The target is an HTH marR-type domain-containing protein from unclassified Novosphingobium.

Target sequence: MFGEPAWDMLLELFVMRMQGSRVRIKNACIAASVPATTALRWIGLLEEHGLIIRSDDTVDHRVRWIELTDQAFHTMYDLLLEQALNDRAAAAADEPGERARSSAGGRR

Starting binder sequence: NEYKEELEVNKAYLKRTYKRYKKFIKKNNLKEMETLLKFMSALIEFIEVALDSELSDKEYKKILKSVEKLIKKFQRSFKKAKKEVQ

Predicted starting complex, target first:
């Protein structure tokens, strides 16, 4: 039960796209770690915004596939790269935000 | 439920920030940033769906952490775009 529900679904789609694979809708719902109806609404919103596309399996029409669009994939790549760069900078520095504590106080 | 209250606060922030980002992106013709707006819109609607759902406190807490993390990513991406326009 690690991860963040909305992000975990997007990350699963991203990882699978990097591997050249599509994701079954039911598996994307499992990755979201929320009730299936909520996950299906999330998928619908992503599709409505042009971030994923759906396709039916050509052999077994009961199978429904989803995958990130090219635009969504590249945007996620940039977001993940920026996170990795920030994590590396934070590890190398003494937490720049913490050092710039000109108004620091124990407000508890 | 404090997690739901924080999700409401983050939704309001995202709505205001979406308008500000959209205005900047359109003004500066930053076509590659338009997909970021789509992610922000989808996240706003997802928060609305989550708030209308009867989820456990644990699930709301996870959603809140995901939202806060995504907001930070959006902010960093936008800050980079602002520096490049200058």
């Amino acid at each position: 039960m690690f991860g963040e529900p909305a992000w975990d679904m997007l990350l699963e789609l991203f990882v699978m796209r990097m591997q050249g694979s599509r994701v079954r809708i039911k598996n994307a719902c499992i990755a979201a770690s929320v009730p299936a109806t909520t996950a299906l609404r999330w998928i619908g919103l992503l599709e409505e915004h042009g971030l994923i596309i759906r396709s039916d399996d050509t052999v077994d029409h009961r199978v429904r596939w989803i995958e990130l669009t090219d635009q969504a994939f590249h945007t996620m790549y940039d977001l993940l790269l920026e996170q990795a760069l920030n994590d590396r900078a934070a590890a190398a520095a003494d937490e720049p935000g913490e050092r710039a504590r000109s108004s620091a106080g124990g407000r508890r | 439920n404090e997690y739901k209250e924080e999700l409401e606060v983050n939704k309001a922030y995202l709505k205001r920030t979406y308008k500000r980002y959209k205005k900047f992106i359109k003004k500066n013709n930053l076509k590659e940033m338009e997909t970021l707006l789509k992610f922000m819109s989808a996240l706003i609607e997802f928060i609305e769906v989550a708030l209308d759902s009867e989820l456990s406190d644990k699930e709301y807490k996870k959603i809140l952490k995901s939202v806060e993390k995504l907001i930070k990513k959006f902010q960093r991406s936008f800050k980079k775009a602002k520096k490049e326009v200058q």

The structures here are computer models, and every outcome is likewise a computed prediction of binding, not a laboratory measurement.

### Step 1: Ser41Ala, Glu45Ser and Phe74Ile

Three replacements were made together in the starting binder: Ser41Ala and Glu45Ser on helix 2, and Phe74Ile on helix 3. As a group they were expected to reduce affinity, plainly though not drastically, so the starting design remained the running best. Before the change, binder Glu45 lay against target Leu45 and hydrogen-bonded to target His49, although target Glu48, of like charge, was close by. Binder Phe74 rested on target Leu79, while Ser41 had only a marginal contact with His49. None of the three new side chains had a reliably modelled position against the target. Ser45 is shorter and uncharged, and Ile74 lacks an aromatic ring, but the step cannot show which replacement did the harm.

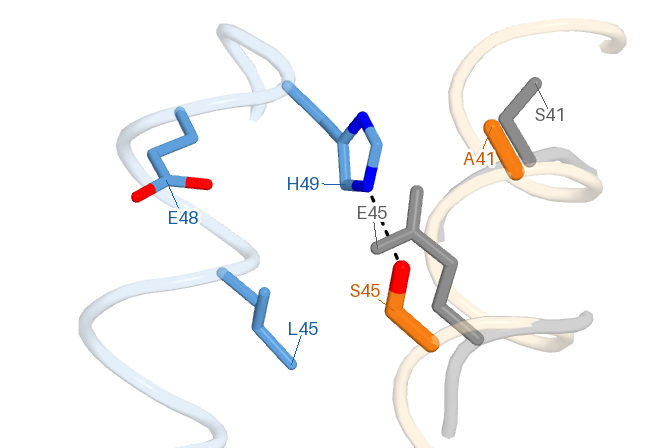
Close-up of Glu45Ser and Ser41Ala with target residues Leu45, Glu48 and His49; the old side chains are gray, the new ones orange and the target's residues blue. Only one of the repeated predictions is pictured each time, with dashes for its possible hydrogen bonds; the text counts only contacts that most of the models share.

### Step 2: Ala42Phe

Ala42, in the middle of binder helix 2, was replaced by Phe. This was expected to enhance affinity by a large margin, and the variant became the running best. The small Ala42 side chain had touched only target His49. Phe42 kept that contact and added target Leu45, Leu46 and Leu51. The likely reason is size and polarity: a large aromatic side chain can cover a group of leucines that a single methyl group cannot reach.

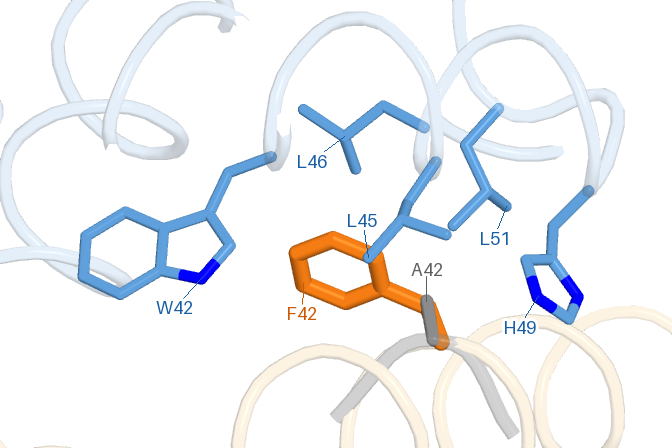
Close-up of Ala42Phe with target residues Trp42, Leu45, Leu46, His49 and Leu51.

### Step 3: Phe46Ser

One helical turn further along, Phe46 was replaced by Ser. Affinity was again expected to be enhanced, and again by a large margin, so Ser46 was carried forward alongside Phe42. The old Phe46 had packed against target Ala6 and Trp42. Ser46 gave up Ala6 but still touched Trp42, and the hydrogen bond from the binder's backbone at this position to Trp42 was unchanged. Meanwhile, Phe42 gained a contact with Trp42 and lost the one with His49. Losing a large hydrophobic side chain would not usually be expected to help; one inference is that the smaller Ser left Phe42 room to settle against Trp42.

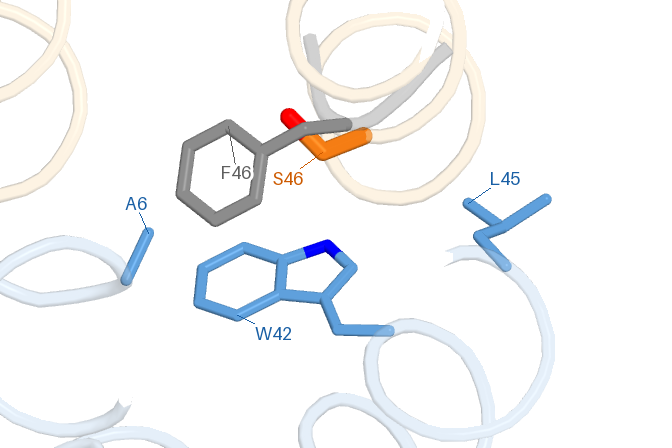
Close-up of Phe46Ser with target residues Ala6, Trp42 and Leu45.

### Step 4: Phe42Ala

Phe42 was returned to Ala, this time with Ser46 in place. The replacement was expected to reduce affinity greatly, and the running best was kept. Phe42 had been packed against target Trp42, Leu45 and Leu46; with Ala42, no dependable contact was modelled at this position. Because this was the only change, the loss can be assigned to it. It agrees with Step 2: the aromatic side chain appears to supply hydrophobic contact that Ala is too small to replace.

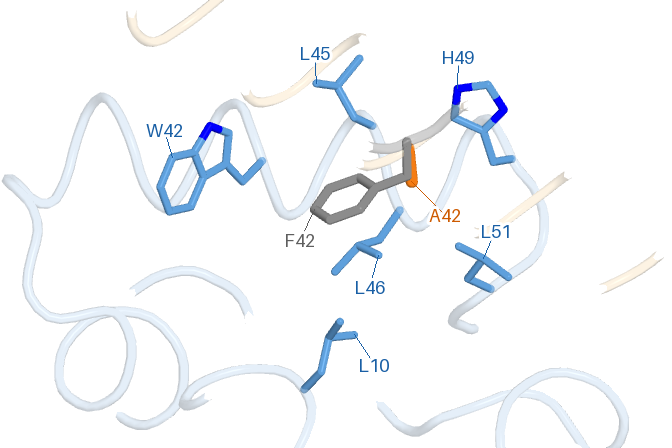
Close-up of Phe42Ala, with the variant laid onto the earlier design's pose, and target residues Trp42, Leu45, Leu46 and His49.

### Step 5: Phe39Ser

Phe39, also on binder helix 2, was replaced by Ser. A large reduction in affinity was expected, and the running best did not change. Phe39 had sat among target Leu10, Leu51, Ala72, Thr75 and Met76, a largely hydrophobic setting. Ser39 had no reliably placed contacts there. A small polar side chain probably could not fill the space or suit the surroundings as the phenyl ring had.

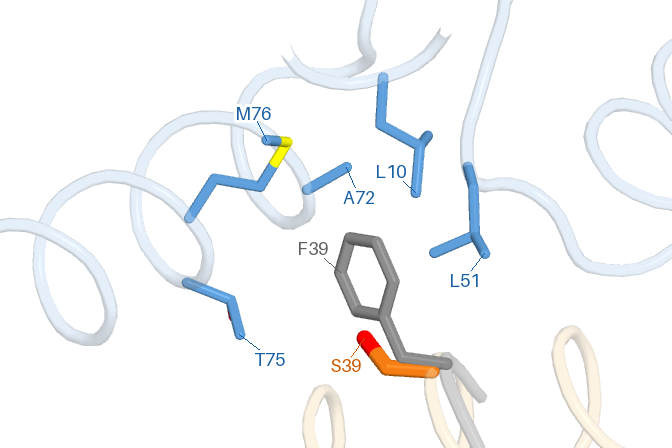
Close-up of Phe39Ser, with the variant laid onto the earlier design's pose, and target residues Leu10, Leu51, Ala72, Thr75 and Met76.

### Step 6: Phe42Val, Leu70Met and Arg76Lys

This step combined Phe42Val on helix 2 with Leu70Met and Arg76Lys on helix 3. The combination was expected to reduce affinity greatly and was not carried forward. Val42 still reached target Leu45, Leu46, His49 and Leu51 but no longer touched Trp42. Met70 stayed on target Trp7, as Leu70 had. Lys76 lost the contact Arg76 had made with target Asn86 and only grazed Gln83. Elsewhere, binder Ile63 let go of target Pro5, and Lys73 of Trp7. Val's smaller, non-aromatic side chain may have contributed, but the three effects were not separated.

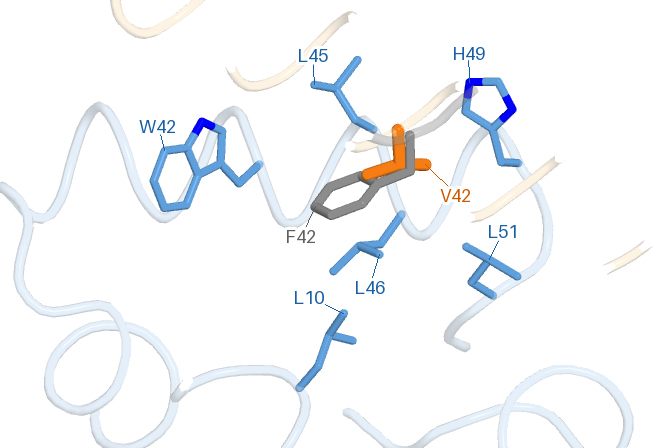
Close-up of Phe42Val with target residues Trp42, Leu45, Leu46, His49 and Leu51.

### Step 7: Ser46Ile

Ser46 was replaced by Ile, and nothing else was altered. Affinity was expected to be greatly reduced, leaving Ser46 in the running best. Ser46 had touched target Trp42, to which the binder's backbone at this position also hydrogen-bonded. Neither interaction was reliably modelled with Ile46. Ile is bulky and branched close to the backbone, so it may have fitted poorly beside Trp42.

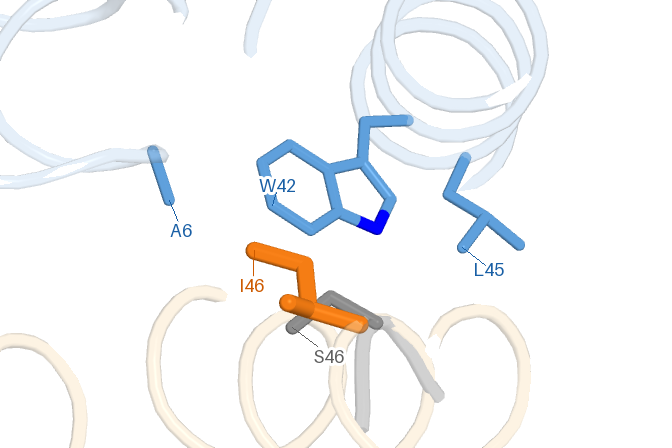
Close-up of Ser46Ile, with the variant laid onto the earlier design's pose, and target residues Ala6, Trp42 and Leu45.

### Step 8: Thr35Gln

Near the start of the helix 2 contact region, Thr35 was replaced by Gln. The expected result was a large reduction in affinity, so Thr35 was retained. Thr35 had packed on target Gln71 and Thr75. Gln35 kept both and added Ala72, while binder Arg76 lost its contact with target Asn86. These local contacts do not account for so large a drop.

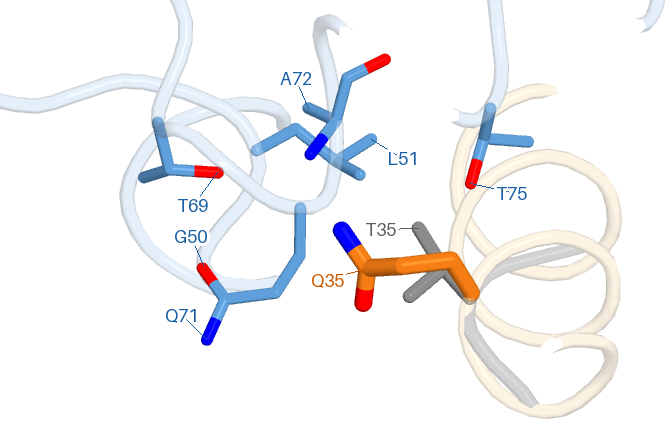
Close-up of Thr35Gln with target residues Gln71, Ala72 and Thr75.

### Step 9: Ser46Met, Lys62Asp and Lys80Arg

Ser46Met on helix 2 was combined with Lys62Asp and Lys80Arg on helix 3. Together they were expected to enhance affinity, a plain gain though not a large one, and all three entered the running best. Met46 kept both the contact with target Trp42 and the backbone hydrogen bond to it. Asp62 still lay against target Pro5. Arg80 packed on target Glu82, with which Lys80 had formed a salt bridge, and binder Arg76 gained a hydrogen bond to target Gln83. Met is unbranched and flexible, which may explain why it fitted at position 46, but the gain cannot be credited to any one replacement.

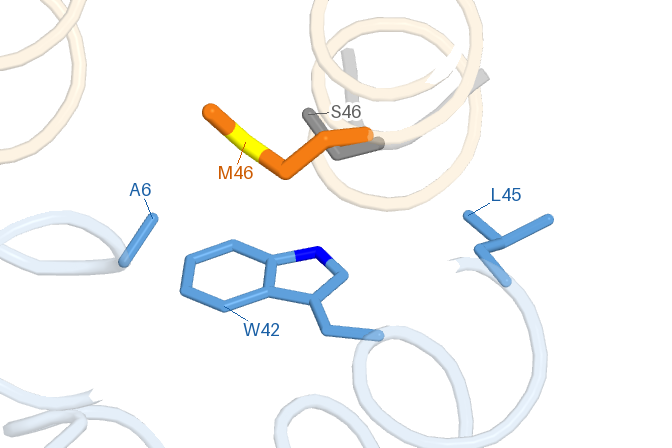
Close-up of Ser46Met with target residues Ala6, Trp42 and Leu45.

### Step 10: Arg76Ala

Arg76, on helix 3, was replaced by Ala. Affinity was expected to stay about the same, and the running best was left as it was. Arg76 had packed on target Glu82 and Asn86 and hydrogen-bonded to Gln83; Ala76 made only slight contact with Glu82 and Asn86. Nearby, the side-chain hydrogen bond of binder Ser66 moved from the backbone of target Pro5 to that of Trp7, and binder Lys69 gained contact with Trp7. Such shifts may have offset the loss, which would suggest that Arg76 was not essential.

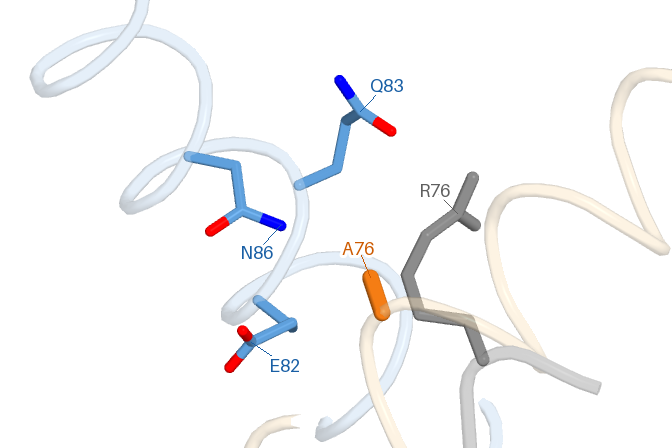
Close-up of Arg76Ala with target residues Glu82, Gln83 and Asn86.

### Step 11: Phe42Ile, Met46Val and Leu55Met

Two neighboring helix 2 positions and one loop position changed together: Phe42Ile, Met46Val and Leu55Met. The set was expected to reduce affinity greatly, and none of it was carried forward. Phe42 had covered target Trp42, Leu45, Leu46, His49 and Leu51; Met46 had touched Trp42; and Leu55 had rested on Pro35. No reliable contacts were modelled for the new side chains. Ile42 is hydrophobic but lacks Phe's aromatic ring, a plausible part of the loss, though the shares of the three replacements remain unknown.

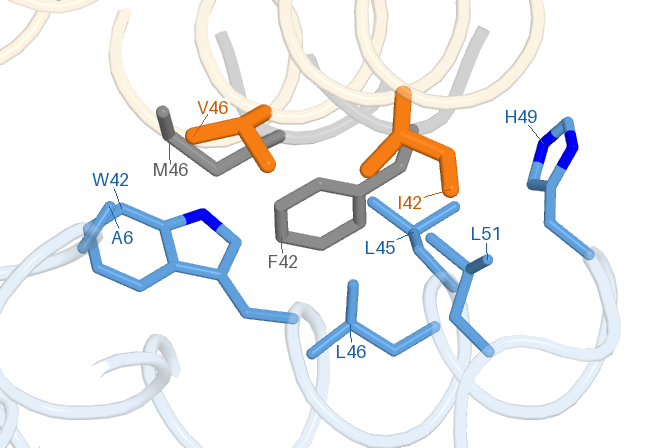
Close-up of Phe42Ile and Met46Val with target residues Ala6, Trp42, Leu45, Leu46, His49 and Leu51.

### Step 12: Ser41Asn, Val49Glu and Ser66Val

Ser41Asn and Val49Glu on helix 2 were joined by Ser66Val on helix 3. A large reduction in affinity was expected, and the running best stood. Val49 had packed on target Arg41 and Trp42. Ser66 had touched target Glu4 and Pro5, and its side chain had hydrogen-bonded to the backbone of Pro5. None of the new residues was reliably placed against the target. Val66 has no side-chain group able to make that hydrogen bond, but the step does not show how much this mattered.

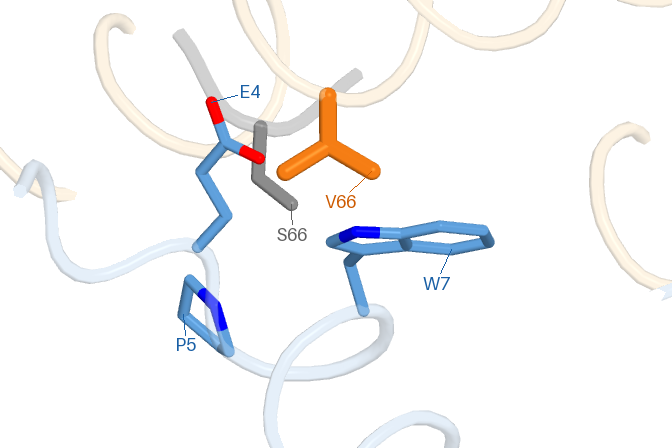
Close-up of Ser66Val with target residues Glu4, Pro5 and Trp7.

### Step 13: Lys38Glu, Lys58Asn and Arg80Lys

Lys38Glu on helix 2 was tested with Lys58Asn and Arg80Lys on helix 3. No real change in affinity was expected, and the running best was retained. Glu38 exchanged Lys38's contact with target Leu51 for a hydrogen bond to His49. Lys58 had only grazed target Phe2, and Asn58 had no steady contact. Lys80 formed a salt bridge with target Glu82, while binder Arg76 lost its hydrogen bond to Gln83. Gains and losses may have roughly balanced.

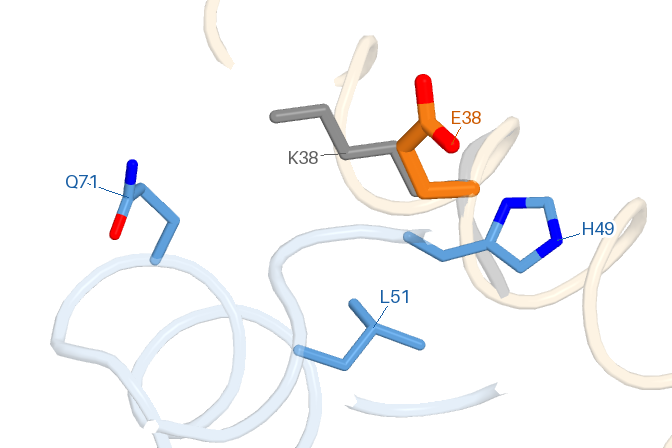
Close-up of Lys38Glu with target residues His49, Leu51 and Gln71.

### Step 14: Ser41Leu

Ser41 was replaced by Leu as a single change. Affinity was expected to be essentially unaltered, so Ser41 stayed. The larger Leu41 packed on target His49, which Ser41 had only brushed, but binder Phe42 lost its contact with target Leu51. The new contact may simply have offset the lost one.

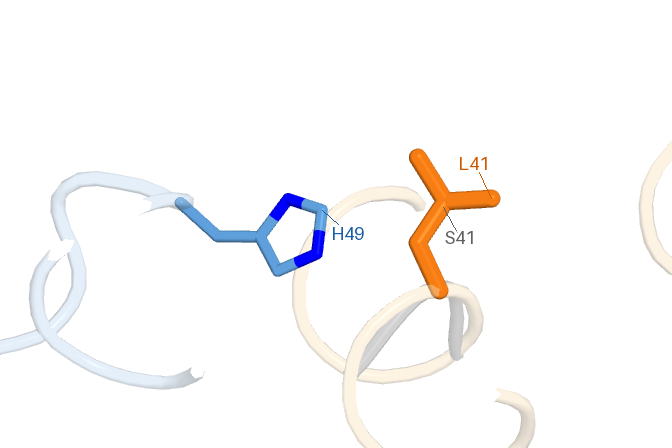
Close-up of Ser41Leu with target residue His49.

### Step 15: Ser77Arg

On helix 3, Ser77 was replaced by Arg. The prediction was for affinity to hold level, and the running best was kept. Ser77 had hydrogen-bonded to target Glu82. Arg77 instead formed a salt bridge with target Asp78 and packed on Leu79. Its positive charge suited Asp78, but this apparently did no more than replace the earlier interaction.

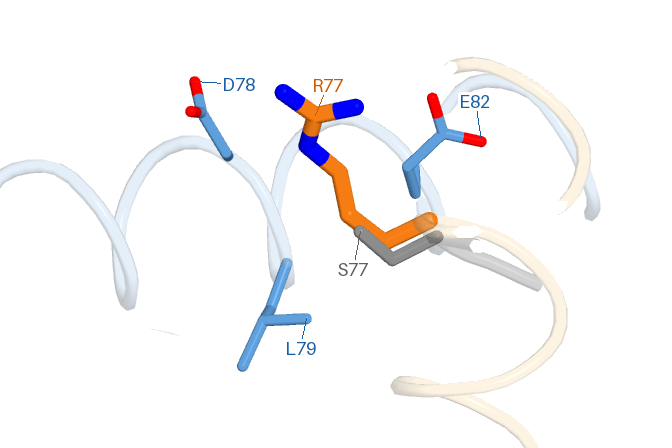
Close-up of Ser77Arg with target residues Asp78, Leu79 and Glu82.

### Step 16: Ser41Lys, Ser66Phe and Arg76Leu

Ser41Lys on helix 2 was combined with Ser66Phe and Arg76Leu on helix 3. The group was expected to reduce affinity plainly, and it was set aside. Lys41 still only skimmed target His49. Phe66 packed on target Ala6, Trp7 and Leu10, but the hydrogen bond from Ser66 to the backbone of Pro5 was gone. Leu76 touched Gln83 and Asn86 without the hydrogen bond Arg76 had made. Binder Phe39 also lost target Leu10. Added hydrophobic contact evidently did not compensate, though no single replacement can be blamed.

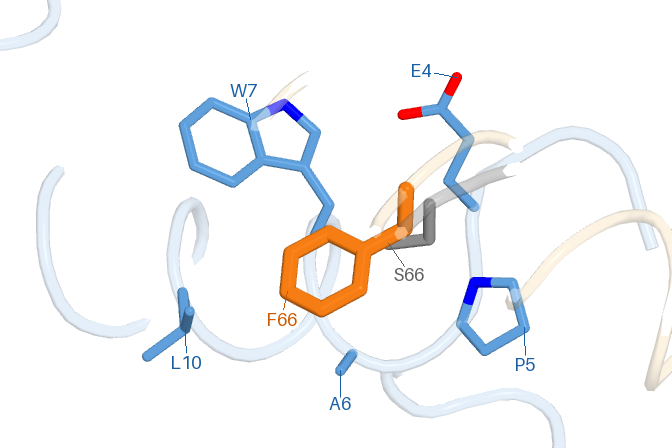
Close-up of Ser66Phe with target residues Glu4, Pro5, Ala6, Trp7 and Leu10.

### Step 17: Glu45Asp

Glu45 was replaced by Asp, which is shorter but carries the same charge. Affinity was expected to remain much the same, and Glu45 was kept. Both residues packed on target Leu45. Asp45 also hydrogen-bonded to target His49, whereas Glu45 in the running best had like-charged target Glu48 close by. Preserving the negative charge may explain why so little changed.

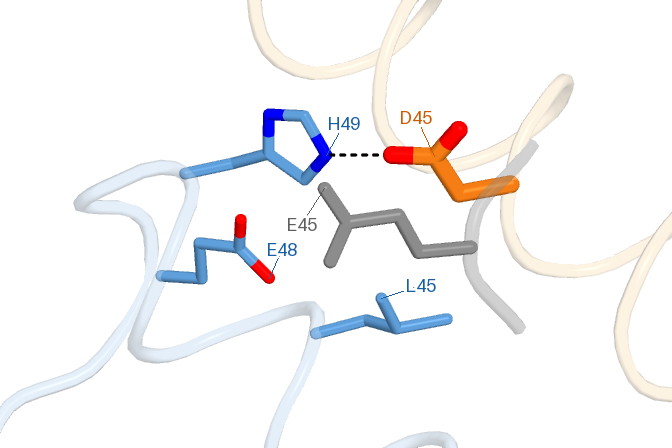
Close-up of Glu45Asp with target residues Leu45, Glu48 and His49.

### Step 18: Arg76Lys

Arg76 was replaced by Lys, with no other change. This was expected to leave affinity about where it was, so the running best stood. Lys76 made only light contact with target Glu82, Gln83 and Asn86, and the hydrogen bond to Gln83 was lost. As with Ala76, the hydrogen bond of binder Ser66 moved to the backbone of target Trp7, and Lys69 gained contact with Trp7. Position 76 again appeared tolerant, even when the side chain's positive charge was kept.

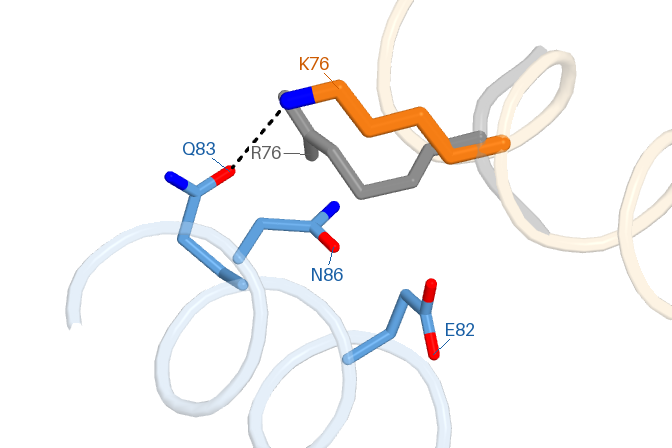
Close-up of Arg76Lys with target residues Glu82, Gln83 and Asn86.

### The best design and what this target wants

The overall best was the design reached in Step 9, which carried Ala42Phe, Phe46Met, Lys62Asp and Lys80Arg relative to the start. It was expected to have greatly enhanced affinity compared with the starting binder.

Final binder sequence: NEYKEELEVNKAYLKRTYKRYKKFIKKNNLKEMETLLKFMSFLIEMIEVALDSELSDKEYKDILKSVEKLIKKFQRSFKRAKKEVQ

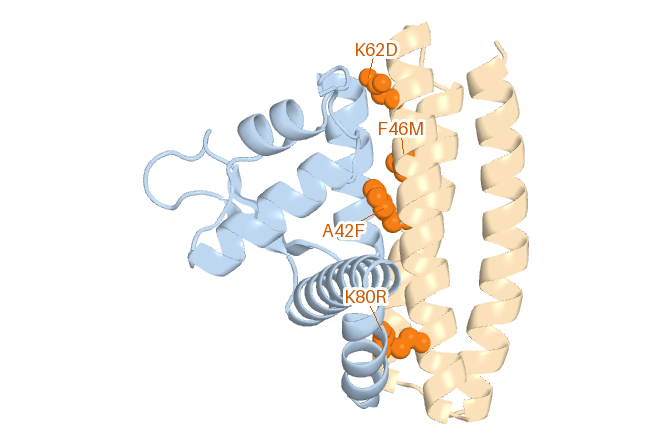
The whole final complex, with the target pale blue, the binder pale orange and the side chains that differ from the start shown as orange spheres.

The predictions favor a binder whose helix 2 presents aromatic side chains to the target's hydrophobic surface. Position 42 wants Phe, against target Trp42, Leu45, Leu46, His49 and Leu51. Ala was much worse there on its own, and Val and Ile appeared only in combinations that did badly. Position 39 also wants Phe, beside target Leu10, Leu51, Ala72, Thr75 and Met76; Ser was a poor substitute.

Position 46, next to target Trp42, needs a side chain that fits alongside Phe42. Ser was favored over Phe, and Met belonged to the group that improved on Ser. Ile is best avoided, and Val is doubtful because it was tested only in a losing group. Thr is preferred at position 35, although the contacts do not explain why Gln fared so badly.

On helix 3, Ser66 is worth keeping for its hydrogen bond to the target's backbone, with some doubt, since Val and Phe were tried only within losing groups. The same caution applies to Glu at position 49. Other positions allow more freedom: Leu at 41, Asp at 45, Arg at 77, and Ala or Lys at 76 each left predicted affinity about level. The predictions therefore favor settling positions 39, 42 and 46 before adjusting the charged and polar residues around them.